The target is a DeoR family transcriptional regulator from Morganella, and the chain modelled here may be only one domain of it. Proteins of this family typically bind DNA through a helix-turn-helix near the N-terminus.

Target sequence: MNPIKRKEYILDLLNQQGEVSVQDLADTLNVTSETIRRDLSILEKEGEIIKIHGGAKKKKRERKSDVEVKSVRSGVENG

The binder is an antibody Fv, with a heavy chain (HC) and a light chain (LC). Residues are numbered sequentially along each chain, not by an antibody scheme.

Starting design: VH: QVQLQESGPGLVKPSETLSLTCTVSGGSINSLYYQWTWIRQSPGKGLEWIGHILYRRGAIYNPSLKSRLTISIDTSKTQFSLKLSSVTAADTAIYYCVRKDGKEHTDIWGQGTMVTVSS VL: DIQMTQSPSSLSASVGDRVTITCQASQDFDIISNWYQQKPGKAPKLLIYDVTKLQTGVPSRFSGSGSGTDFTFTISSLQPEDIATYFCQHLYGGLMAFGGGTKVEIK

Folding the sequences together gives this model.
């Protein structure tokens, strides 16, 4: 999975779960924890997530409706 | 408890398509933490990862097989499947379906099904 | 693509011996190593994940270590029930590969 698709997957998990761990992502995506931490740092700089110890949580907002829908993945992939 | 069961023909002719289905019972198929995985084992080659599918994110294939390979998931039947085209004797193996859980760090393996490619 | 060398391909040891199996990758692709045990007629069983972590229910005599391209699996005191073939599995860049296996026998 390329880095763009990997970051989209992380956002999808966050939108469904509210919170993700670095270890769970690494095992699910077959990459190192360091790779996941780099992805989370990029996503945080982009304003998409909030980093926490050992993971990330989705960004809270004043209203619950529009922003979370926007972060749904942008494409369909077949293998 | 979750169980996985492989099904499909045990004998496939050379140049045809090998088609297998894994039926998942006792659990859901829609977790984003699951890799729905095919692994095969031949007497001479040991274990070989074929590929896996992530729910709603598509399949990832072993590059050596990618040109002949399709993995798909059917959530309405709680099944995932393997199609491997243009088979040769080198594709003779025991085929396992496996649920790899990235959150619990666990595997659930099917019993395995022997597939022989022979004329 | 990664080439993996698992060594040795087989070994015989006495009960109580320390057994060491190695798995070496041709390149450092940010590799995670897992270790599997397979007994005859059975599916492989995950023993070690994320290089060093024991799966639930796995005895503490099993351990894993390593980094970069070099990974090691150890049985600190071989028991009769440890007769099996052991496989390393490398996870890298979203892909998986298995080592060739090590058949462990008791003398």

As modelled, this starting design does not settle against the target in any arrangement that can be trusted, so its contacts cannot be described. Structures and outcomes alike are computed, not measured, so every effect on binding below is a prediction. Each mutant is compared with the best design so far, called the baseline.

The first mutant is HC His105Arg, in CDR-H3. The edit is predicted to strengthen binding by a large margin, and it enters the baseline. No reliable contacts exist for His105, but in the mutant Arg105 forms salt bridges with the target's Asp24 and Asp27. A likely reason is charge: arginine is firmly positive, while histidine is mostly neutral at ordinary pH, and two acidic residues sit opposite.

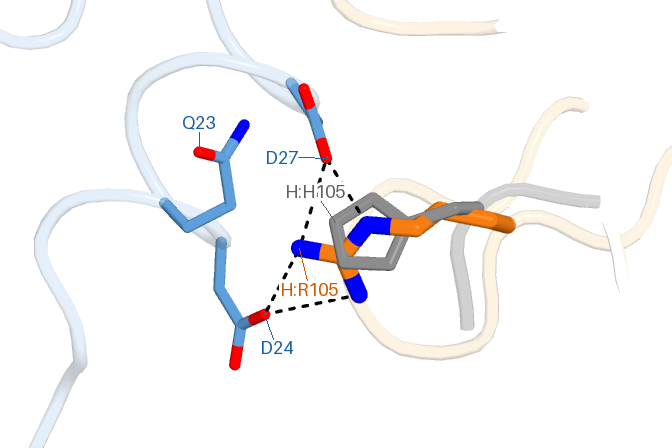
Close-up of HC His105Arg near the target's Gln23, Asp24 and Asp27, with the old side chain in gray, the new one in orange and the target's residues in blue. In every panel, a dashed line is a polar contact in that particular model; the text counts only contacts that most of the models share.

Next comes LC Gly94Gln, in CDR-L3. This one is predicted to be severely harmful, and the baseline stays as it is. In the baseline, the backbone of Gly94 hydrogen-bonds with the backbone of the target's Asn30. With Gln94 the model no longer gives a trustworthy pose, so there are no new contacts to compare. Glycine has no side chain, and the added bulk of glutamine probably does not fit where the two backbones meet.

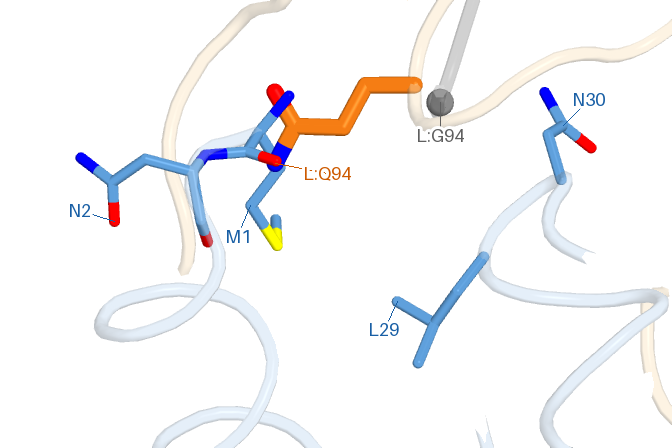
Close-up of LC Gly94Gln, with the mutant laid onto the earlier design's pose, near the target's Met1, Asn2, Leu29 and Asn30.

The third mutant is LC Ile32Thr, in CDR-L1. It is predicted to be helpful, plainly though not dramatically, and the edit joins the baseline. Ile32 rests against the target's Val31 and Thr32; the smaller Thr32 of the LC makes only slight contact with them. Elsewhere, the backbone of LC Gly94 gains a hydrogen bond to the target's Asn30. That gain may contribute, but the local contacts shrink, so they do not explain the improvement.

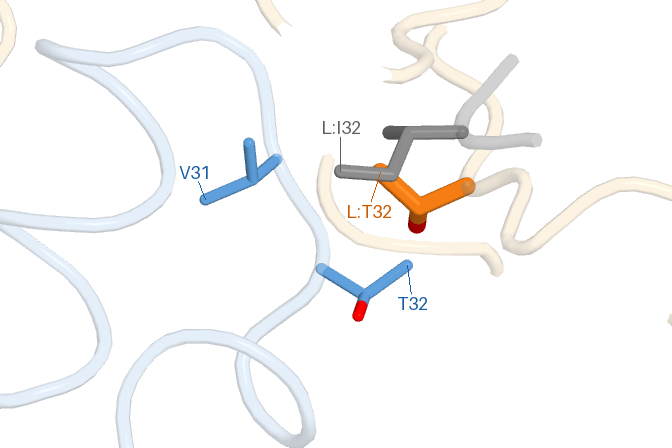
Close-up of LC Ile32Thr near the target's Val31 and Thr32.

HC Arg105His returns CDR-H3 to its original residue, now alongside LC Thr32. The mutant is predicted to weaken binding greatly, and the edit is not kept. In the baseline, the Arg105 side chain hydrogen-bonds to the backbone of the target's Gln23 and forms salt bridges with Asp24 and Asp27. His105 still hydrogen-bonds to and packs against all three, but the salt bridges are gone. LC Tyr49 and Asp50 also lose their packing on Gln23. Losing a full positive charge beside two aspartates is the likeliest cost.

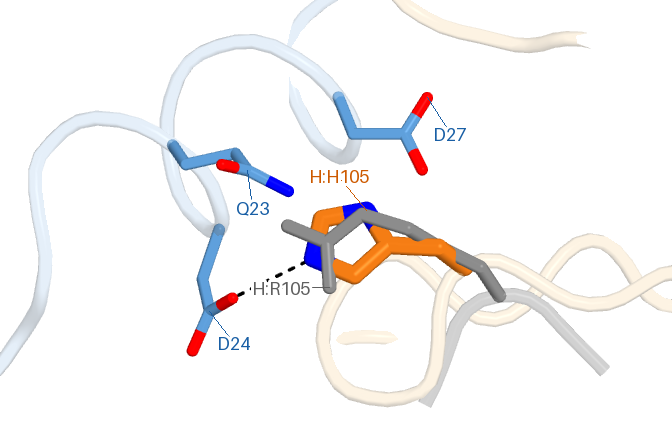
Close-up of HC Arg105His near the target's Gln23, Asp24 and Asp27.

LC Tyr49Asn changes a framework residue at the edge of the LC binding surface. The edit is predicted to be harmful, and the baseline is unchanged. Tyr49 packs against the target's Gln23, whereas Asn49 has only a faint contact with Asp27. Two other contacts disappear: LC Asp50 no longer packs on Gln23, and the HC Gln35 side chain loses its hydrogen bond to the backbone of Asp27. The small asparagine probably cannot replace the surface that the tyrosine ring covers.

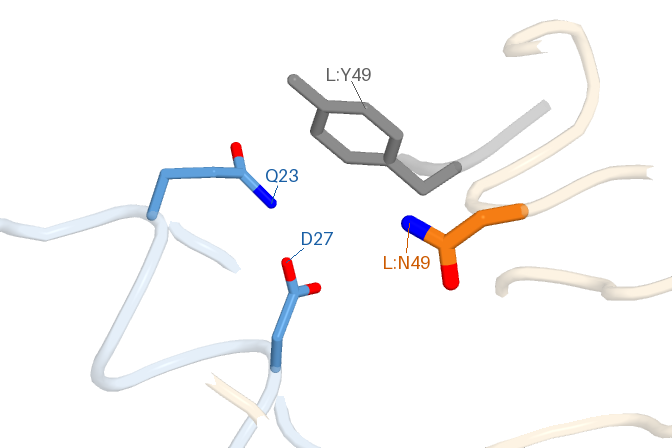
Close-up of LC Tyr49Asn near the target's Gln23 and Asp27.

HC Arg57Trp is in CDR-H2. Binding is predicted to strengthen by a large margin, and the baseline takes up this edit. Arg57 forms salt bridges with the target's Glu8 and Asp12 and packs on Tyr9. Trp57 packs on all three and hydrogen-bonds to Asp12, while the neighboring HC Arg56 gains a salt bridge with Asp12. In exchange, HC Tyr33 loses its packing on Asp24, HC Gln35 its hydrogen bond to the backbone of Asp27, and HC Ile60 its packing on Met1. The broad aromatic surface of tryptophan probably suits this patch, with Arg56 still supplying a positive charge.

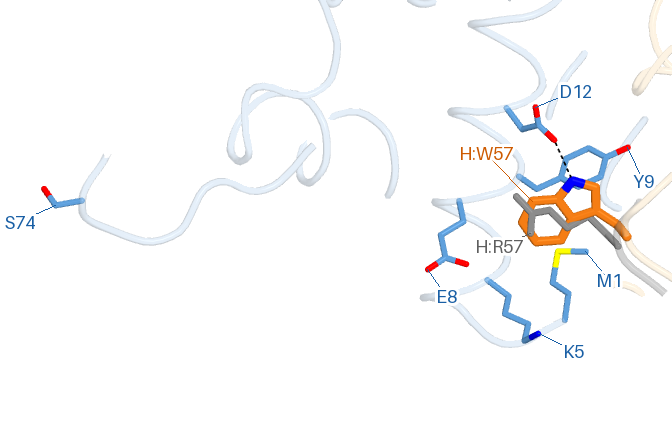
Close-up of HC Arg57Trp near the target's Met1, Lys5, Glu8, Tyr9, Asp12 and Ser74.

In CDR-H1, the next edit is HC Ser31Asn. It is predicted to be harmless, with no clear gain, so the baseline stays put. Both Ser31 and Asn31 lie at the margin of the interface, with only light contact to the target's Gln16 and Gln17. Swapping one small polar residue for another changes little here, which fits the flat outcome.

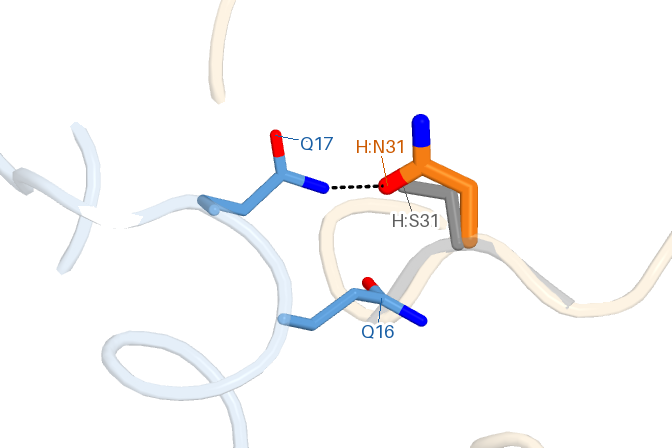
Close-up of HC Ser31Asn near the target's Gln16 and Gln17.

HC Leu32Phe alters the neighboring CDR-H1 position. This mutant is predicted to weaken binding, and the edit is dropped. Leu32 packs on the target's Tyr9, Asp12, Leu13 and Gln16, and its backbone hydrogen-bonds to Tyr9 and Gln16. Phe32 keeps the packing but loses the backbone bond to Gln16, as does HC Asn30. HC Trp57 gives up its hydrogen bond to Asp12 but packs on Lys5, and HC Tyr33 gains packing on Asp24. The bulkier ring may disturb a loop that leucine already fills well.

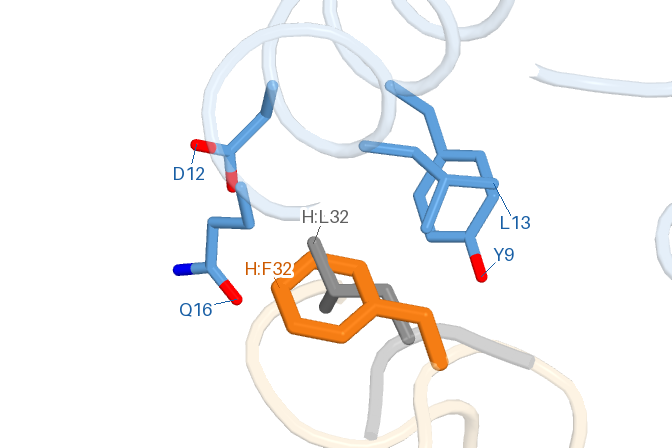
Close-up of HC Leu32Phe near the target's Tyr9, Asp12, Leu13 and Gln16.

HC Arg105His is now tried again, with Trp57 in place. It is predicted to be harmful, plainly but less severely than before, and Arg105 remains. Arg105 holds salt bridges with the target's Asp24 and Asp27 and packs on Asp27. His105 packs on Gln23, Asp24 and Asp27 and hydrogen-bonds to both aspartates. Away from the edit, HC Lys103 loses packing on Asp24, LC Thr32 on the target's Thr32, and LC Tyr49 on Gln23. As before, more touching does not seem to make up for the lost charge pairing.

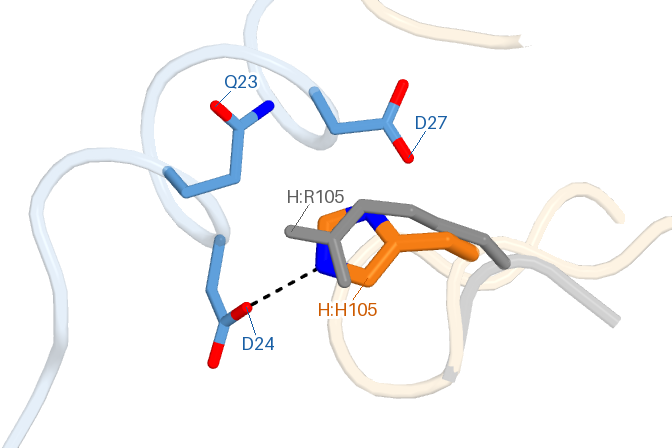
Close-up of HC Arg105His, in the design carrying HC Trp57, near the target's Gln23, Asp24 and Asp27.

HC Gln35Asn shortens a CDR-H1 side chain. The mutant is predicted to be severely harmful, and the baseline holds. The Gln35 side chain hydrogen-bonds to the backbone of the target's Thr28 and also to Asn30; Asn35 keeps only the first. Backbone hydrogen bonds from HC Asn30 and Leu32 to Gln16 vanish, as does the one between LC Tyr92 and the target's Asn30, while HC Ile60 gains packing on Met1. Asparagine has the same amide on a shorter chain, so reach is a plausible reason.

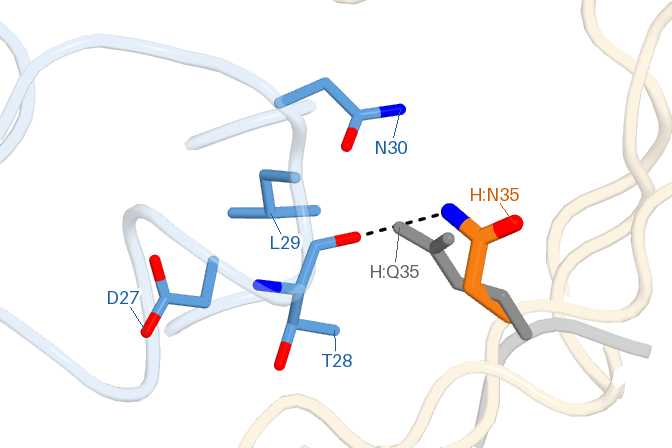
Close-up of HC Gln35Asn near the target's Asp27, Thr28, Leu29 and Asn30.

LC Tyr92Leu is in CDR-L3. Its effect is predicted to be harmless, neither better nor worse, and the baseline is kept. Tyr92 shares a backbone-to-backbone hydrogen bond with the target's Asn30, while Leu92 makes only slight contact there. HC Arg105 also loses its packing on Asp27, and LC Thr32 its packing on the target's Thr32. These losses would suggest some cost, and the contacts do not explain why none appears.

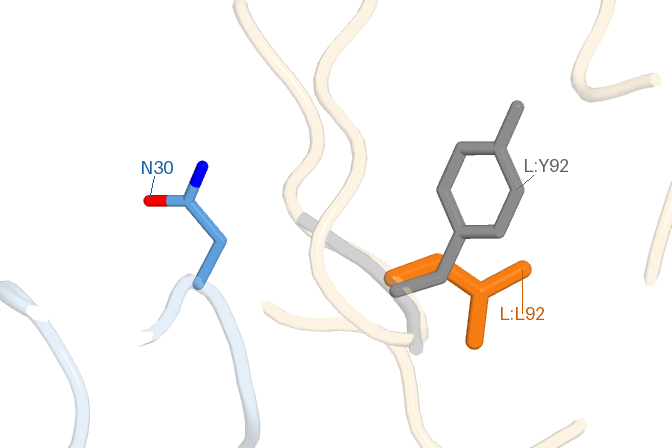
Close-up of LC Tyr92Leu near the target's Asn30.

HC Arg105Asn tests a neutral, shorter residue at the CDR-H3 position. Binding is predicted to weaken greatly, and the edit goes no further. The salt bridges from Arg105 to the target's Asp24 and Asp27 give way to a single hydrogen bond to Asp27, with packing on Asp27 retained. HC Tyr33 gains packing on Asp24 and LC Asp50 a hydrogen bond to Gln23, but HC Asn30 and Leu32 lose their backbone bonds to Gln16, and LC Thr32 its packing on the target's Thr32. Lost positive charge again offers the simplest explanation.

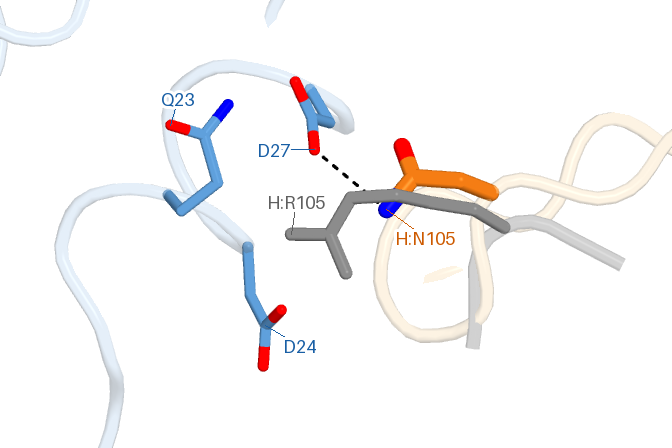
Close-up of HC Arg105Asn near the target's Gln23, Asp24 and Asp27.

HC Leu54Asn, in CDR-H2, swaps a greasy side chain for a polar one. It is predicted to be harmless, and the baseline does not change. Leu54 packs on the target's Tyr9; Asn54 does too, and adds a hydrogen bond to it. HC Gln35 gains a hydrogen bond to Tyr9 and HC Ile60 packs on Met1, while HC Leu32 loses its packing on Tyr9, and both HC Asn30 and Leu32 lose their backbone bonds to Gln16. Gains and losses may roughly cancel.

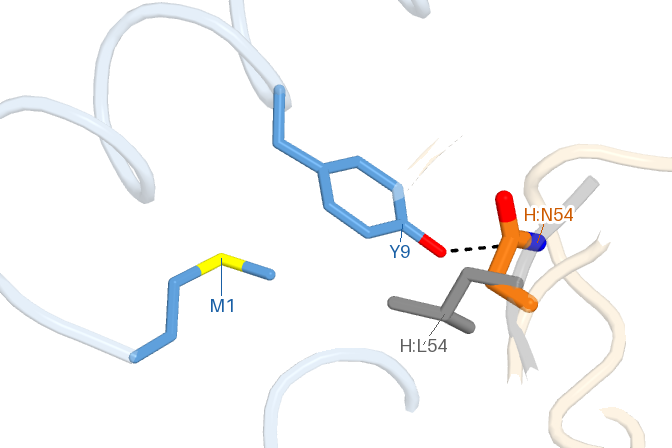
Close-up of HC Leu54Asn near the target's Met1 and Tyr9.

HC Tyr33Lys puts a positive charge into CDR-H1. The prediction is severe harm, and Tyr33 stays. Tyr33 packs on the target's Leu13 and Gln17. Lys33 has only weak contact with Tyr9, Leu13, Gln17 and Thr28, and HC Lys103 loses its salt bridge with Asp24, though HC Gln35 gains a hydrogen bond to the backbone of Asp27. Lysine probably makes a poor substitute for an aromatic ring against leucine.

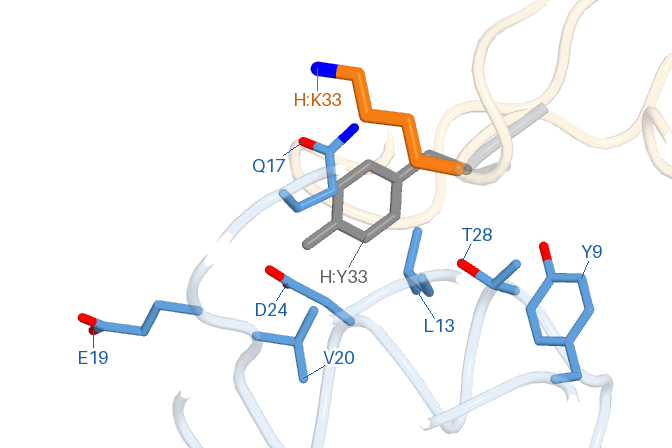
Close-up of HC Tyr33Lys near the target's Tyr9, Leu13, Gln17, Glu19, Val20, Asp24 and Thr28.

HC Gly102Gln adds a side chain to CDR-H3. This too is predicted to be severely harmful, and the baseline remains. Gly102 lies close to the target's Asp24, Asp27 and Thr28 with little real contact, while Gln102 packs on Asp27 and Thr28. HC Tyr33 gains packing on Asp24 and HC Gln35 a hydrogen bond to the backbone of Asp27; HC Lys103 loses packing on Asp24, and LC Thr32 its packing on the target's Thr32. Added bulk may be unwelcome in this tight spot, even though it brings contacts.

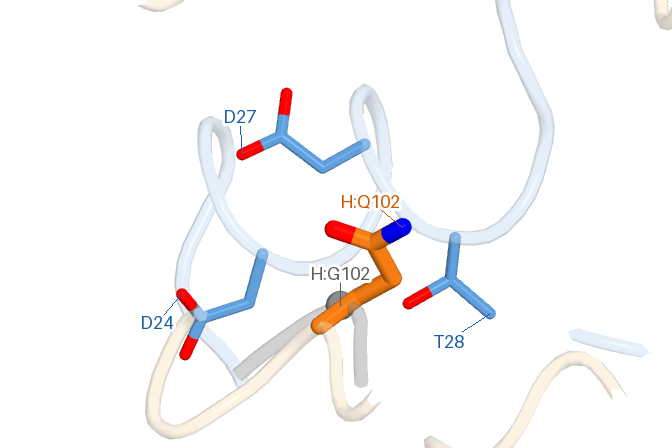
Close-up of HC Gly102Gln near the target's Asp24, Asp27 and Thr28.

HC Trp57Tyr replaces one aromatic residue in CDR-H2 with another. The mutant is predicted to weaken binding, and Trp57 is retained. Tyr57 keeps the packing on the target's Glu8, Tyr9 and Asp12 and the hydrogen bond to Asp12, and adds packing on Met1. Lost are the backbone bonds from HC Asn30 and Leu32 to Gln16 and the one between LC Tyr92 and the target's Asn30. Tyrosine's smaller ring system may serve this patch less well, though the local contacts alone do not show it.

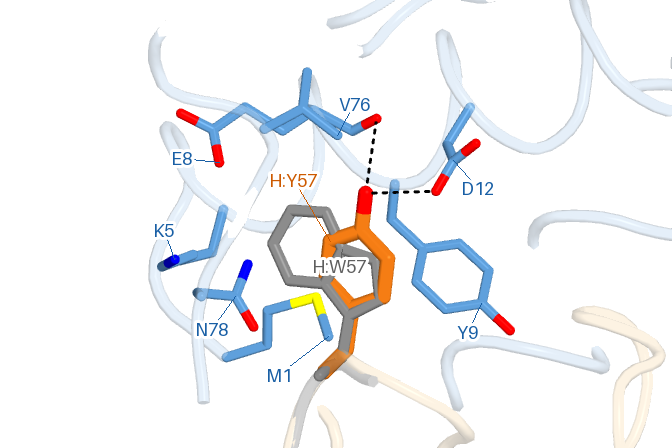
Close-up of HC Trp57Tyr, with the old binder laid onto the new pose, near the target's Met1, Lys5, Glu8, Tyr9, Asp12, Val76 and Asn78.

The best design overall is therefore the baseline with HC His105Arg + LC Ile32Thr + HC Arg57Trp. It is predicted to bind far more strongly than the starting design, and its modelled pose is a confident one.

Final design: VH: QVQLQESGPGLVKPSETLSLTCTVSGGSINSLYYQWTWIRQSPGKGLEWIGHILYRWGAIYNPSLKSRLTISIDTSKTQFSLKLSSVTAADTAIYYCVRKDGKERTDIWGQGTMVTVSS VL: DIQMTQSPSSLSASVGDRVTITCQASQDFDITSNWYQQKPGKAPKLLIYDVTKLQTGVPSRFSGSGSGTDFTFTISSLQPEDIATYFCQHLYGGLMAFGGGTKVEIK

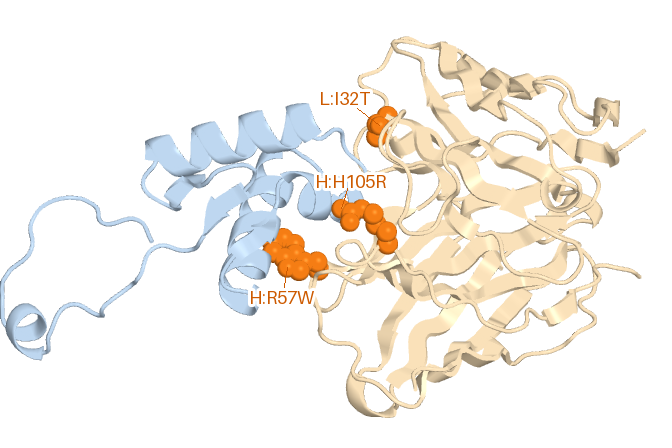
The whole final complex, with the target in pale blue, the binder in pale orange and the side chains that differ from the start as orange spheres.

For this target, the predictions favor a positive charge at HC 105, facing Asp24 and Asp27: arginine does better than histidine in both designs where they are compared, and better than asparagine. At HC 57 they favor a large aromatic residue, with tryptophan ahead of both arginine and tyrosine over Glu8, Tyr9 and Asp12. HC 33 appears to need its aromatic ring against Leu13 and Gln17, HC 32 a compact greasy side chain, HC 35 the full length of glutamine, and LC 49 its tyrosine against Gln23. Glycine is best left alone at HC 102 and LC 94, where glutamine is predicted to be very costly. Threonine is favored over isoleucine at LC 32, for reasons the contacts leave open. HC 31, HC 54 and LC 92 tolerate the one edit tried at each, so they look like places with some freedom. Contacts alone are a poor guide: the backbone bonds to Gln16 vanish in harmless and harmful mutants alike, and extra packing at HC 102 comes with a much weaker prediction.